# Designing a minibinder against an acyl dehydratase

The target is an acyl dehydratase from Alphaproteobacteria.

Target sequence: MTGLLYLEDLTVGRRFESPERQLDADAIIAFASEFDPQPFHTDPAAAEGTFFQGLAASGWHTAAFTMRLLVGSLPIAGGLIGAGAEISWPRPTRPGDRLRVVSTVQDVIPSRSRPDRGQIVLLSETLNQNDEIAQRLVSRMVVPRRET

Starting binder: SFDFEKFFSKFSKKQLEQFEKASFKFKGNPSGENGSTKFEFDDDFENSDVFFSMSELMMMMFAMAQMMQNR

Here is the predicted structure of the unmutated complex.
Amino acid sequence: MTGLLYLEDLTVGRRFESPERQLDADAIIAFASEFDPQPFHTDPAAAEGTFFQGLAASGWHTAAFTMRLLVGSLPIAGGLIGAGAEISWPRPTRPGDRLRVVSTVQDVIPSRSRPDRGQIVLLSETLNQNDEIAQRLVSRMVVPRRET
Amino acid sequence: SFDFEKFFSKFSKKQLEQFEKASFKFKGNPSGENGSTKFEFDDDFENSDVFFSMSELMMMMFAMAQMMQNR
């Protein structure tokens, strides 16, 4: 597939998959130390006694990591322009996890007032090496139509 | 630590106006396992000619979650 995708190219059920990228302990600790410095994201020993039962990436680190994977796998014209999102983390991300994201178009909503664009609803599931979901993201994105 | 003032300073007045009208909903720990976070713009957002990248939107959700946890 080459070229950028416009609203007309995005049909319900269309699926995109990123390559895998690995996330290691030093990156997990570095991110959390700056942005989410809870003990279970920064200190492996302290993390053992928590709900996480070991070091885990901040959910927001998994989100940022996923955004990089999405940018590389969604060649949407105009870039990834957000109109809404719901995000959840059913399972922690662990040091050494190899993550990929699978995105599926859930809905396509032509704009009634703006003929040059519409929105899509996209389900993006970030999967580890065991095909377990580490993050679920339902996003609403603004997508241009092709010019005529 | 995250610099909220610097982050928000990059947005236009119109962008901040849309952000102020937006809805944030949190369930469980918004930064942790088993939590969820939902962000929705107001019904008139589509007609506003205001845009956010998905990265900007995600960072707004992060910032709001952090502000709600920190007093």

All structures and binding outcomes here are computed predictions, and none has been checked by experiment.

## The binder's second strand, third helix and nearby loops

Round 1. Binder Phe39 and Phe52 form backbone hydrogen bonds with target Ala85 and Gly82, respectively, while binder Ser31 and Gly32 only graze the surface. Is S31T/G32T/F39N/F52Y predicted to bind more tightly than the starting design?

Prediction: No, far less tightly. No reliable pose emerges, so the start remains the running best. Polar asparagine may suit the strand poorly, but the four substitutions cannot be separated.

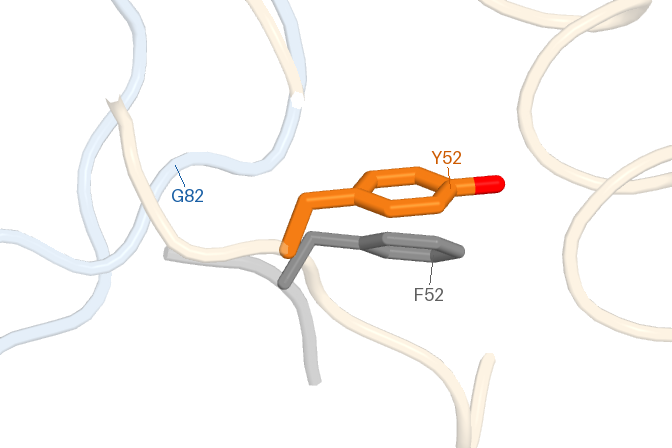
F52Y beside target Gly82, with the old side chain gray, the new one orange and the target blue. Here and below, any dashes link polar atoms that lie close in one sampled model; the text goes by what most predictions agree on, which may be fewer bonds.

Round 2. S1N/E33W/M58S/M61L alters binder Ser1, just reaching target Glu34; Glu33, against target Phe52; Met58, against target Met67 and Leu137; and Met61, against target Trp60 and Ala85. Is predicted binding up, down or flat?

Prediction: Down, sharply. The variant cannot be placed with confidence. Losing hydrophobic bulk from the helix is one possible cause.

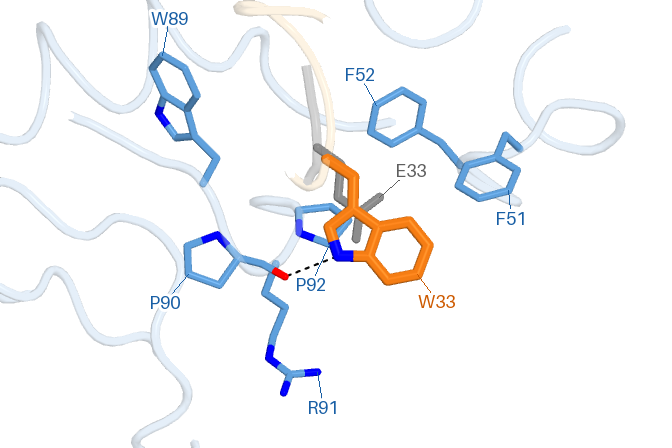
E33W near target Phe51, Phe52 and Trp89 through Pro92.

Round 3. Binder Asn47 hydrogen-bonds to target Ser113 and Arg114, and binder Phe62 rests against target Phe35 and Trp60. Could N47D/F62Y cost the binder some of its modelled grip?

Prediction: No, the grip tightens, and this becomes the running best. Asp47 keeps both bonds. Tyr62 keeps the packing and adds a hydrogen bond to the backbone of target Phe35, though binder Phe2 loses contact there. Either the new bond or a negative charge near target Arg114 could explain the gain.

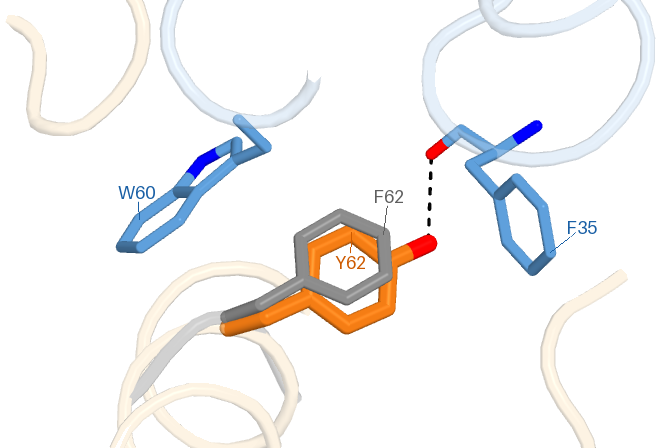
F62Y with target Phe35 and Trp60.

Round 4. Binder Phe39 pairs with the backbone of target Ala85, and binder Met61 touches target Trp60 and Ala85. Does F39P/M61F leave predicted binding intact?

Prediction: No, it impairs binding severely, leaving no dependable pose. Proline lacks the amide hydrogen used in strand pairing, and a rigid ring at 61 may crowd the interface.

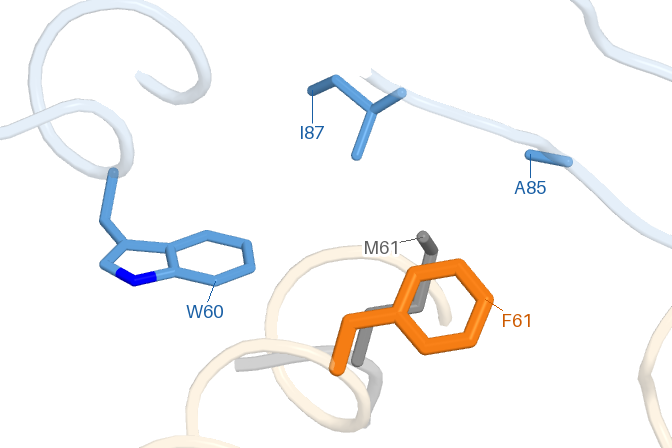
M61F among target Trp60, Ala85 and Ile87.

Round 5. Binder Asp47 bonds to target Ser113 and Arg114, while binder Ser53 skims target Leu80 through Gly82. Is D47H/S53V expected to bind more tightly than the running best?

Prediction: No, much less tightly, and its placement is uncertain. Histidine removes a negative charge near an arginine, and branched valine may strain the loop entering the helix. Either could be responsible.

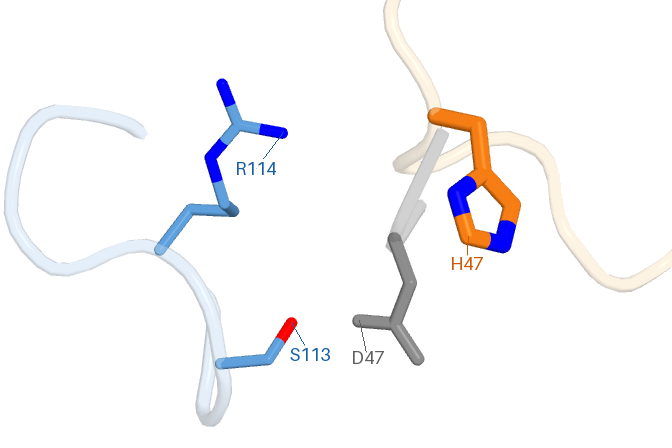
D47H beside target Ser113 and Arg114.

Round 6. Y62I/Q66V replaces binder Tyr62, which bonds to target Phe35 and lies against it and Trp60, and binder Gln66, which brushes the same patch. Is modelled binding up, down or flat?

Prediction: Down. Ile62 still touches both rings but loses the hydrogen bond, and Val66 makes little contact. Binder Phe2 and Met59 now reach target Phe35, while binder Leu57 leaves target Ala83. The missing hydroxyl is a plausible cause.

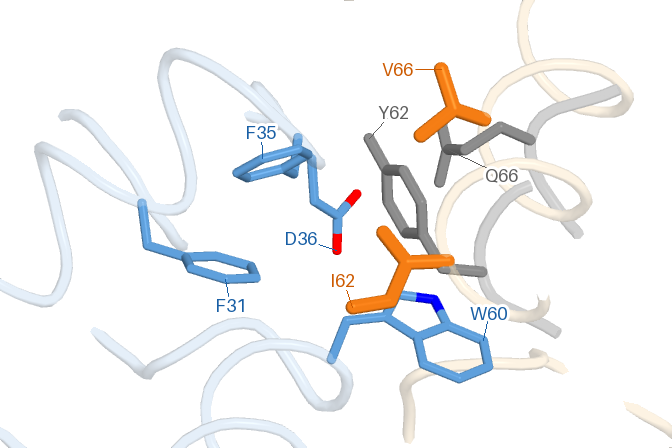
Y62I/Q66V with target Phe31, Phe35, Asp36 and Trp60.

## The loops on either side of the strand

Round 7. Binder Phe41 sits against target Ala83, and binder Phe51 against target Ile81 and Arg117. Could F41Y/F51Y cost some predicted grip?

Prediction: Yes, the grip loosens greatly, with no trustworthy pose. One of the added hydroxyls may be buried without a hydrogen-bond partner.

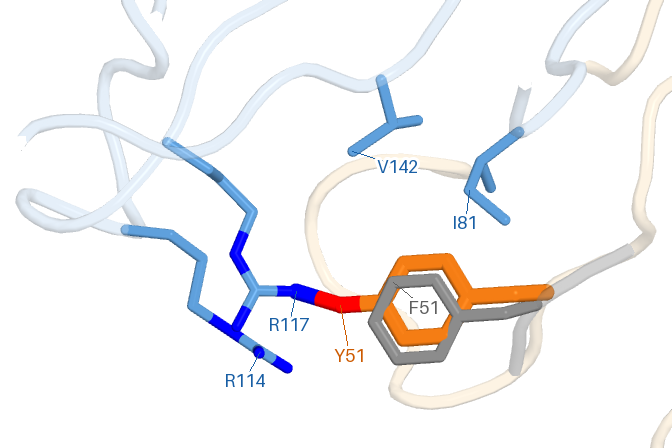
F51Y near target Ile81, Arg114, Arg117 and Val142.

Round 8. F51L removes the binder ring that meets target Ile81 and Arg117. Does it leave modelled binding intact?

Prediction: Yes, essentially untouched, and the substitution is not kept. Leu51 still touches target Ile81. Target Arg117 loses its contact with this position and its salt bridge to binder Asp49, while binder Ser48 gains a backbone hydrogen bond to target Arg114. A smaller hydrophobic residue seems sufficient.

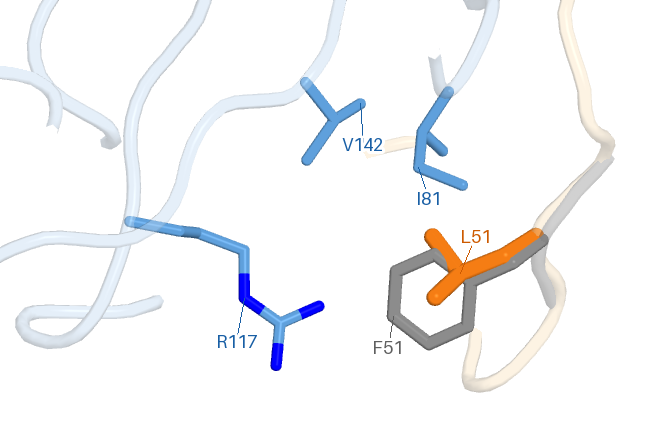
F51L near target Ile81, Arg117 and Val142.

Round 9. Binder Ser31 lightly touches the target around Asp36 and Gln38, and binder Met61 lies against target Trp60 and Ala85. Is S31I/M61A predicted to bind more tightly than the running best?

Prediction: No, far less tightly. No convincing complex forms. Alanine may leave a cavity beside target Trp60, or isoleucine may crowd the loop.

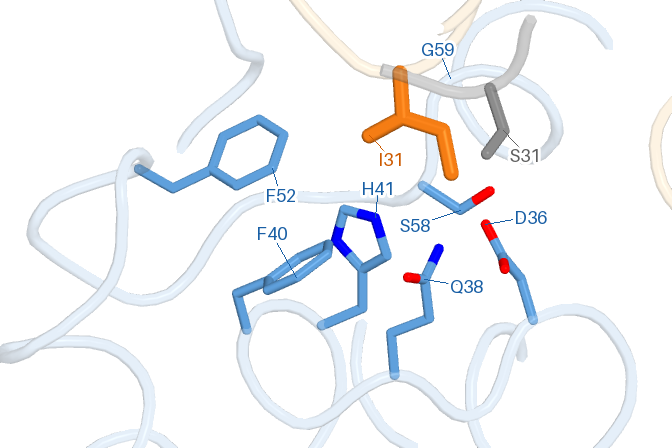
S31I, overlaid on the earlier pose, near target Asp36, Gln38 and Gly59.

Round 10. Binder Glu46 hydrogen-bonds to target Ser111, and binder Leu57 covers target Gly82 through Gly84. With E46M/L57F, is predicted binding up, down or flat?

Prediction: Down, by a wide margin. Met46 trades target Ser111 for Arg117, Gly118, Gln119 and Val142, and Phe57 extends to target Ala85. Binder Phe51 loses target Arg117, and binder Met54 loses target Ser139. The contacts do not readily explain so large a drop, though the bigger ring might displace the helix.

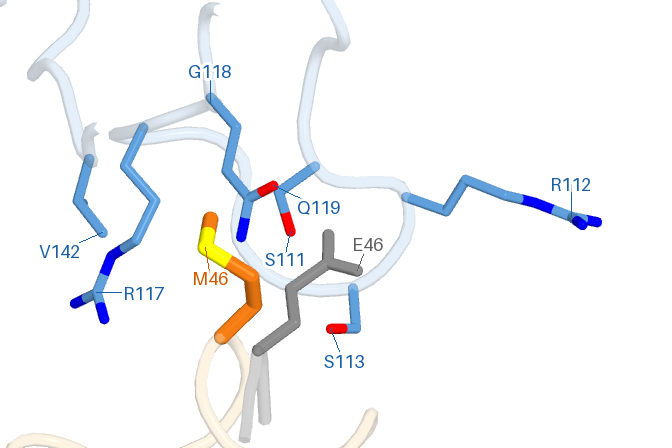
E46M among target Ser111, Arg117, Gln119 and Val142.

Round 11. Binder Glu33 makes only glancing contact with target Phe52 and Trp89. Could E33F weaken the modelled grip?

Prediction: No, the grip stays about as before, and the running best stands. Phe33 settles against target Phe52 and Pro90 through Pro92, and binder Phe2 regains target Phe35. Extra packing here apparently adds little.

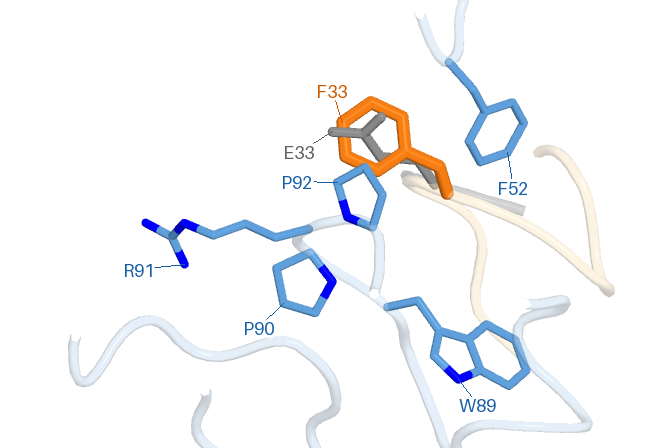
E33F with target Phe52 and Trp89 through Pro92.

## Along the paired strands

Round 12. F39H changes only the binder residue whose backbone pairs with target Ala85. Does it leave predicted binding intact?

Prediction: No, it badly impairs binding, and no pose is credible. Histidine could make the same backbone bond, so the side chain evidently matters, perhaps because a polar ring destabilizes the binder's own packing.

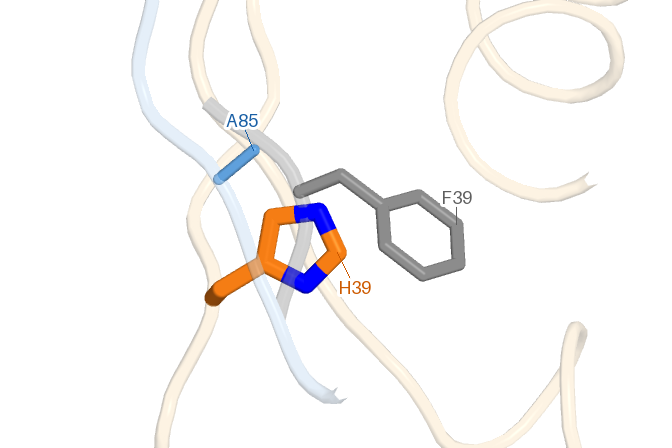
F39H, overlaid on the earlier pose, beside target Ala85.

Round 13. Binder Asn34 scarcely reaches target Trp89. Is N34Y expected to bind more tightly than the running best?

Prediction: No, about as tightly, so it is not carried forward. Tyr34 hardly engages target Trp89 either, although binder Phe2 again meets target Phe35. This position probably lies too far out to matter.

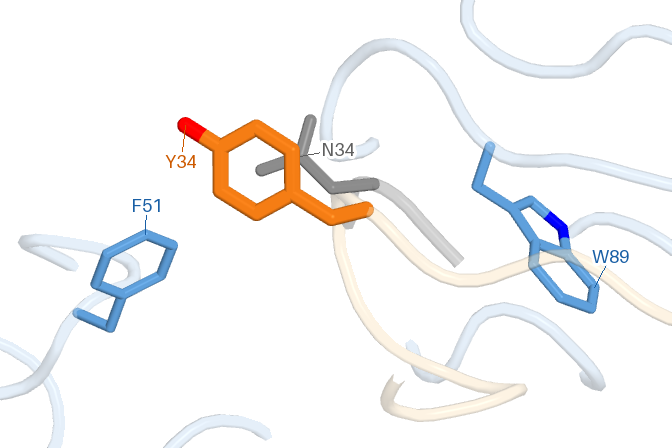
N34Y near target Phe51 and Trp89.

Round 14. F39M puts a flexible, nonpolar side chain in place of binder Phe39, the backbone partner of target Ala85. Is modelled binding up, down or flat?

Prediction: Up, giving a new running best. Met39 keeps the bond, and binder Gly35 gains a backbone hydrogen bond with target Trp89. Methionine may let the strand settle better while preserving a hydrophobic character that histidine and asparagine lack.

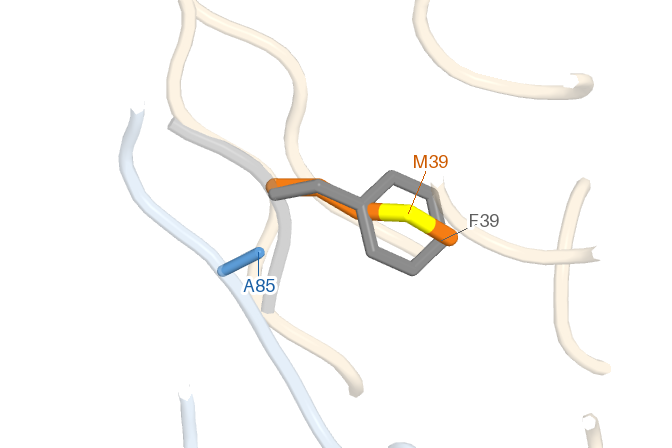
F39M beside target Ala85.

Round 15. Binder Lys38 leans on target Glu86, and binder Phe52 pairs with target Gly82. Binder Gln66 grazes target Phe35 and Trp60, while binder Gln69 has no lasting contact. Could K38T/F52D/Q66E/Q69D cost some predicted grip?

Prediction: Yes, the grip loosens drastically, and the pose is unresolved. Removing a positive charge beside target Glu86 while adding three acids may be unfavorable, as may losing the ring at binder position 52.

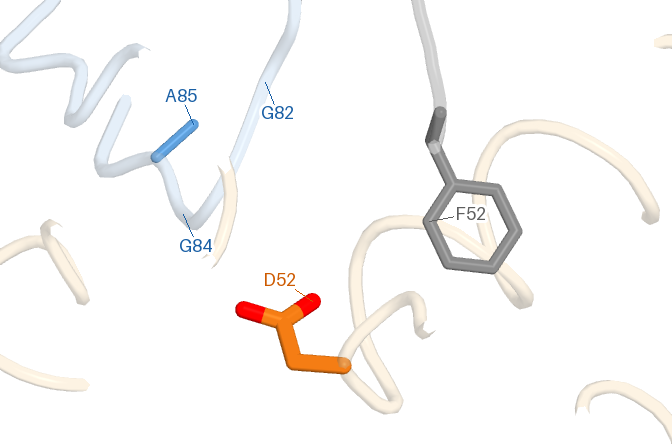
F52D, overlaid on the earlier pose, with target Gly82, Gly84 and Ala85.

## Around target Gly82 and the helix face

Round 16. F45Y/E46L/M54L/M58L alters binder Phe45, against target Ala83; Glu46, bonded to target Ser111; Met54, among target Met67, Leu80, Gly82, Ser139 and Met141; and Met58, against target Met67. Does it leave predicted binding intact?

Prediction: Yes, and it improves it, so all four substitutions join the running best. Tyr45 hydrogen-bonds to the backbone of target Gly82. Leu46 lies against target Ser111, Arg117, Gln119 and Val142, with a backbone bond to Arg117. Leu54 and Leu58 keep the old contacts except target Met141. Binder Phe41 gains backbone pairing with target Ala83, while binder Gly35 loses its own. A better-seated loop may explain the gain, but no substitution can be credited alone.

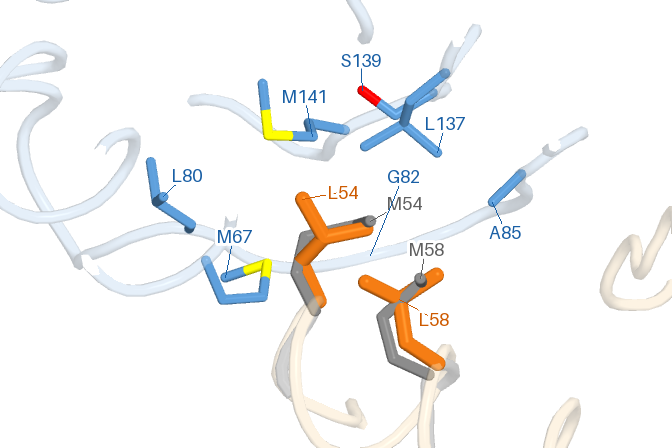
M54L/M58L with target Met67, Leu80, Gly82, Ser139 and Met141.

Round 17. Binder Phe41 touches and pairs with target Ala83, and binder Tyr62 engages target Phe35 and Trp60. Is F41L/Y62D predicted to bind more tightly than the running best?

Prediction: No, less tightly. Leu41 preserves its contacts, but Asp62 retains only target Trp60, and binder Tyr45 and Leu46 lose some packing. A short, charged side chain probably suits the aromatic patch poorly, though Leu41 may also unsettle its loop.

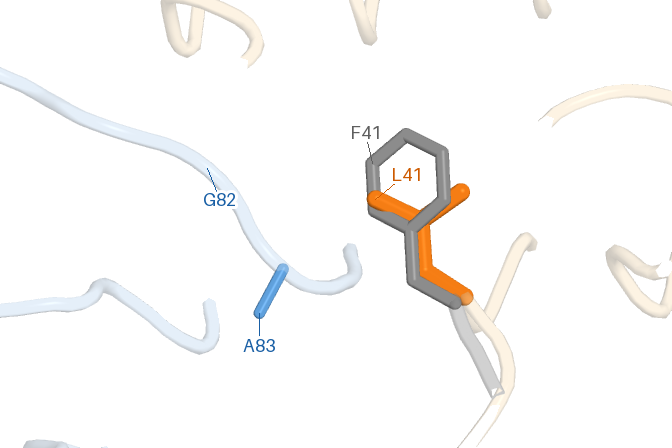
F41L beside target Gly82 and Ala83.

Round 18. Binder Tyr45 bonds to target Gly82, and binder Leu54 nestles among target Met67, Leu80, Gly82 and Ser139. With Y45R/L54M, is modelled binding up, down or flat?

Prediction: Down, steeply. Arg45 merely brushes target Ala83, while Met54 regains target Met141. Binder Leu46 loses packing, and binder Asp49 loses its salt bridge to target Arg117. Earlier running bests carried Met54, so arginine is the likelier cause.

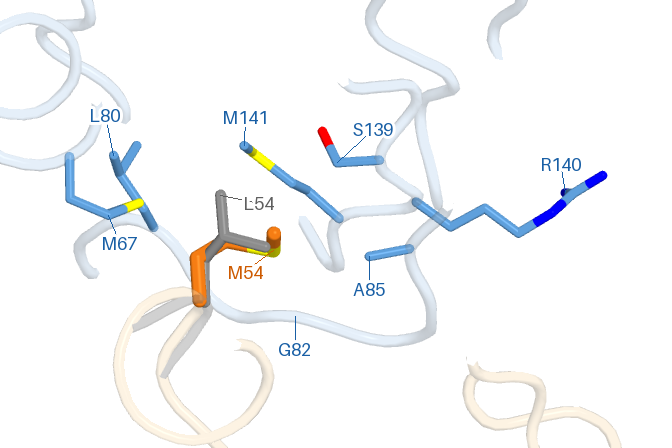
L54M among target Met67, Leu80, Gly82, Ser139 and Met141.

Round 19. Binder Pro30 and Glu33 skim target Trp89, binder Tyr45 bonds to target Gly82, and binder Asp49 forms salt bridges with target Arg114 and Arg117. Could P30F/E33L/Y45M/D49S cost some predicted grip?

Prediction: Yes, the grip loosens a great deal. Met45 and Ser49 make no persistent target contact, and Phe30 remains peripheral. Leu33 meets target Phe52 and Arg91, which apparently cannot offset the lost loop anchors.

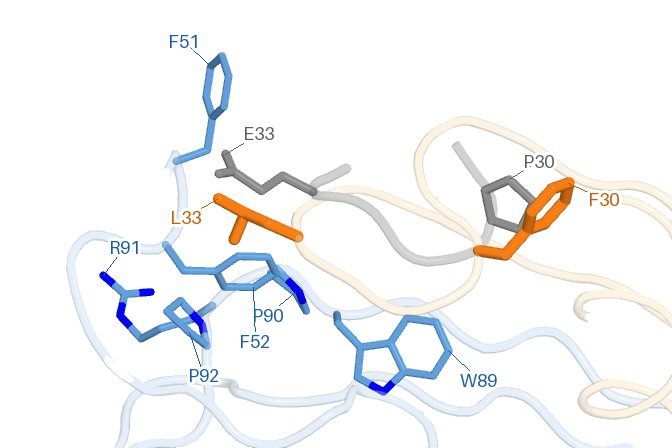
P30F/E33L near target Phe51, Phe52 and Trp89 through Pro92.

## The whole interface

The overall best comes from round 16 and carries F39M/F45Y/E46L/N47D/M54L/M58L/F62Y. It is predicted to bind far better than the start, with a confidently modelled interface.

Final binder: SFDFEKFFSKFSKKQLEQFEKASFKFKGNPSGENGSTKMEFDDDYLDSDVFFSLSELLMMMYAMAQMMQNR

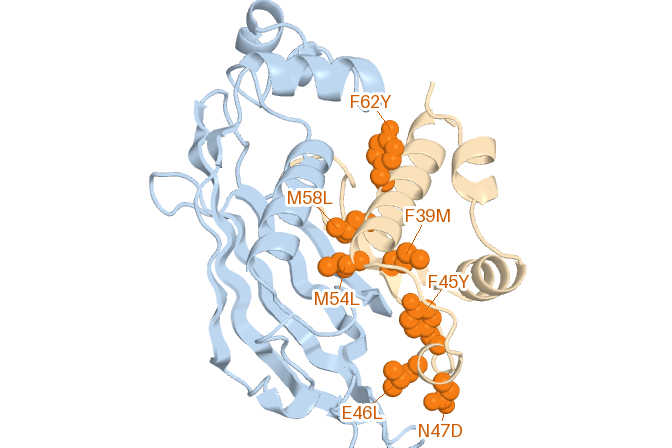
The final complex, with the target pale blue, the binder pale orange and the side chains that differ from the start as orange spheres.

The predictions favor a binder that follows the target's strand, pairing the backbones of binder residues 37, 39, 41, 52 and 54 with target Ile87, Ala85, Ala83, Gly82 and Leu80. Binder position 39 prefers a nonpolar side chain, and methionine there is the only gain traced to a single substitution.

The other preferences rest mostly on combined substitutions. In the binder's loop, the predictions favor Tyr45 bonding to target Gly82, hydrophobic residues at 46 and 51, and aspartates at 47 and 49 near target Arg114 and Arg117. On the binder's helix, they favor leucines at 54, 57 and 58, Met61 against target Trp60, and Tyr62 offering both ring and hydroxyl to target Phe35.

They argue against polar residues or proline at binder position 39, and against replacing Tyr45, Met61 or Tyr62, since every variant that does so fares worse. Adding aromatic bulk at binder positions 33 or 34 brings no predicted benefit.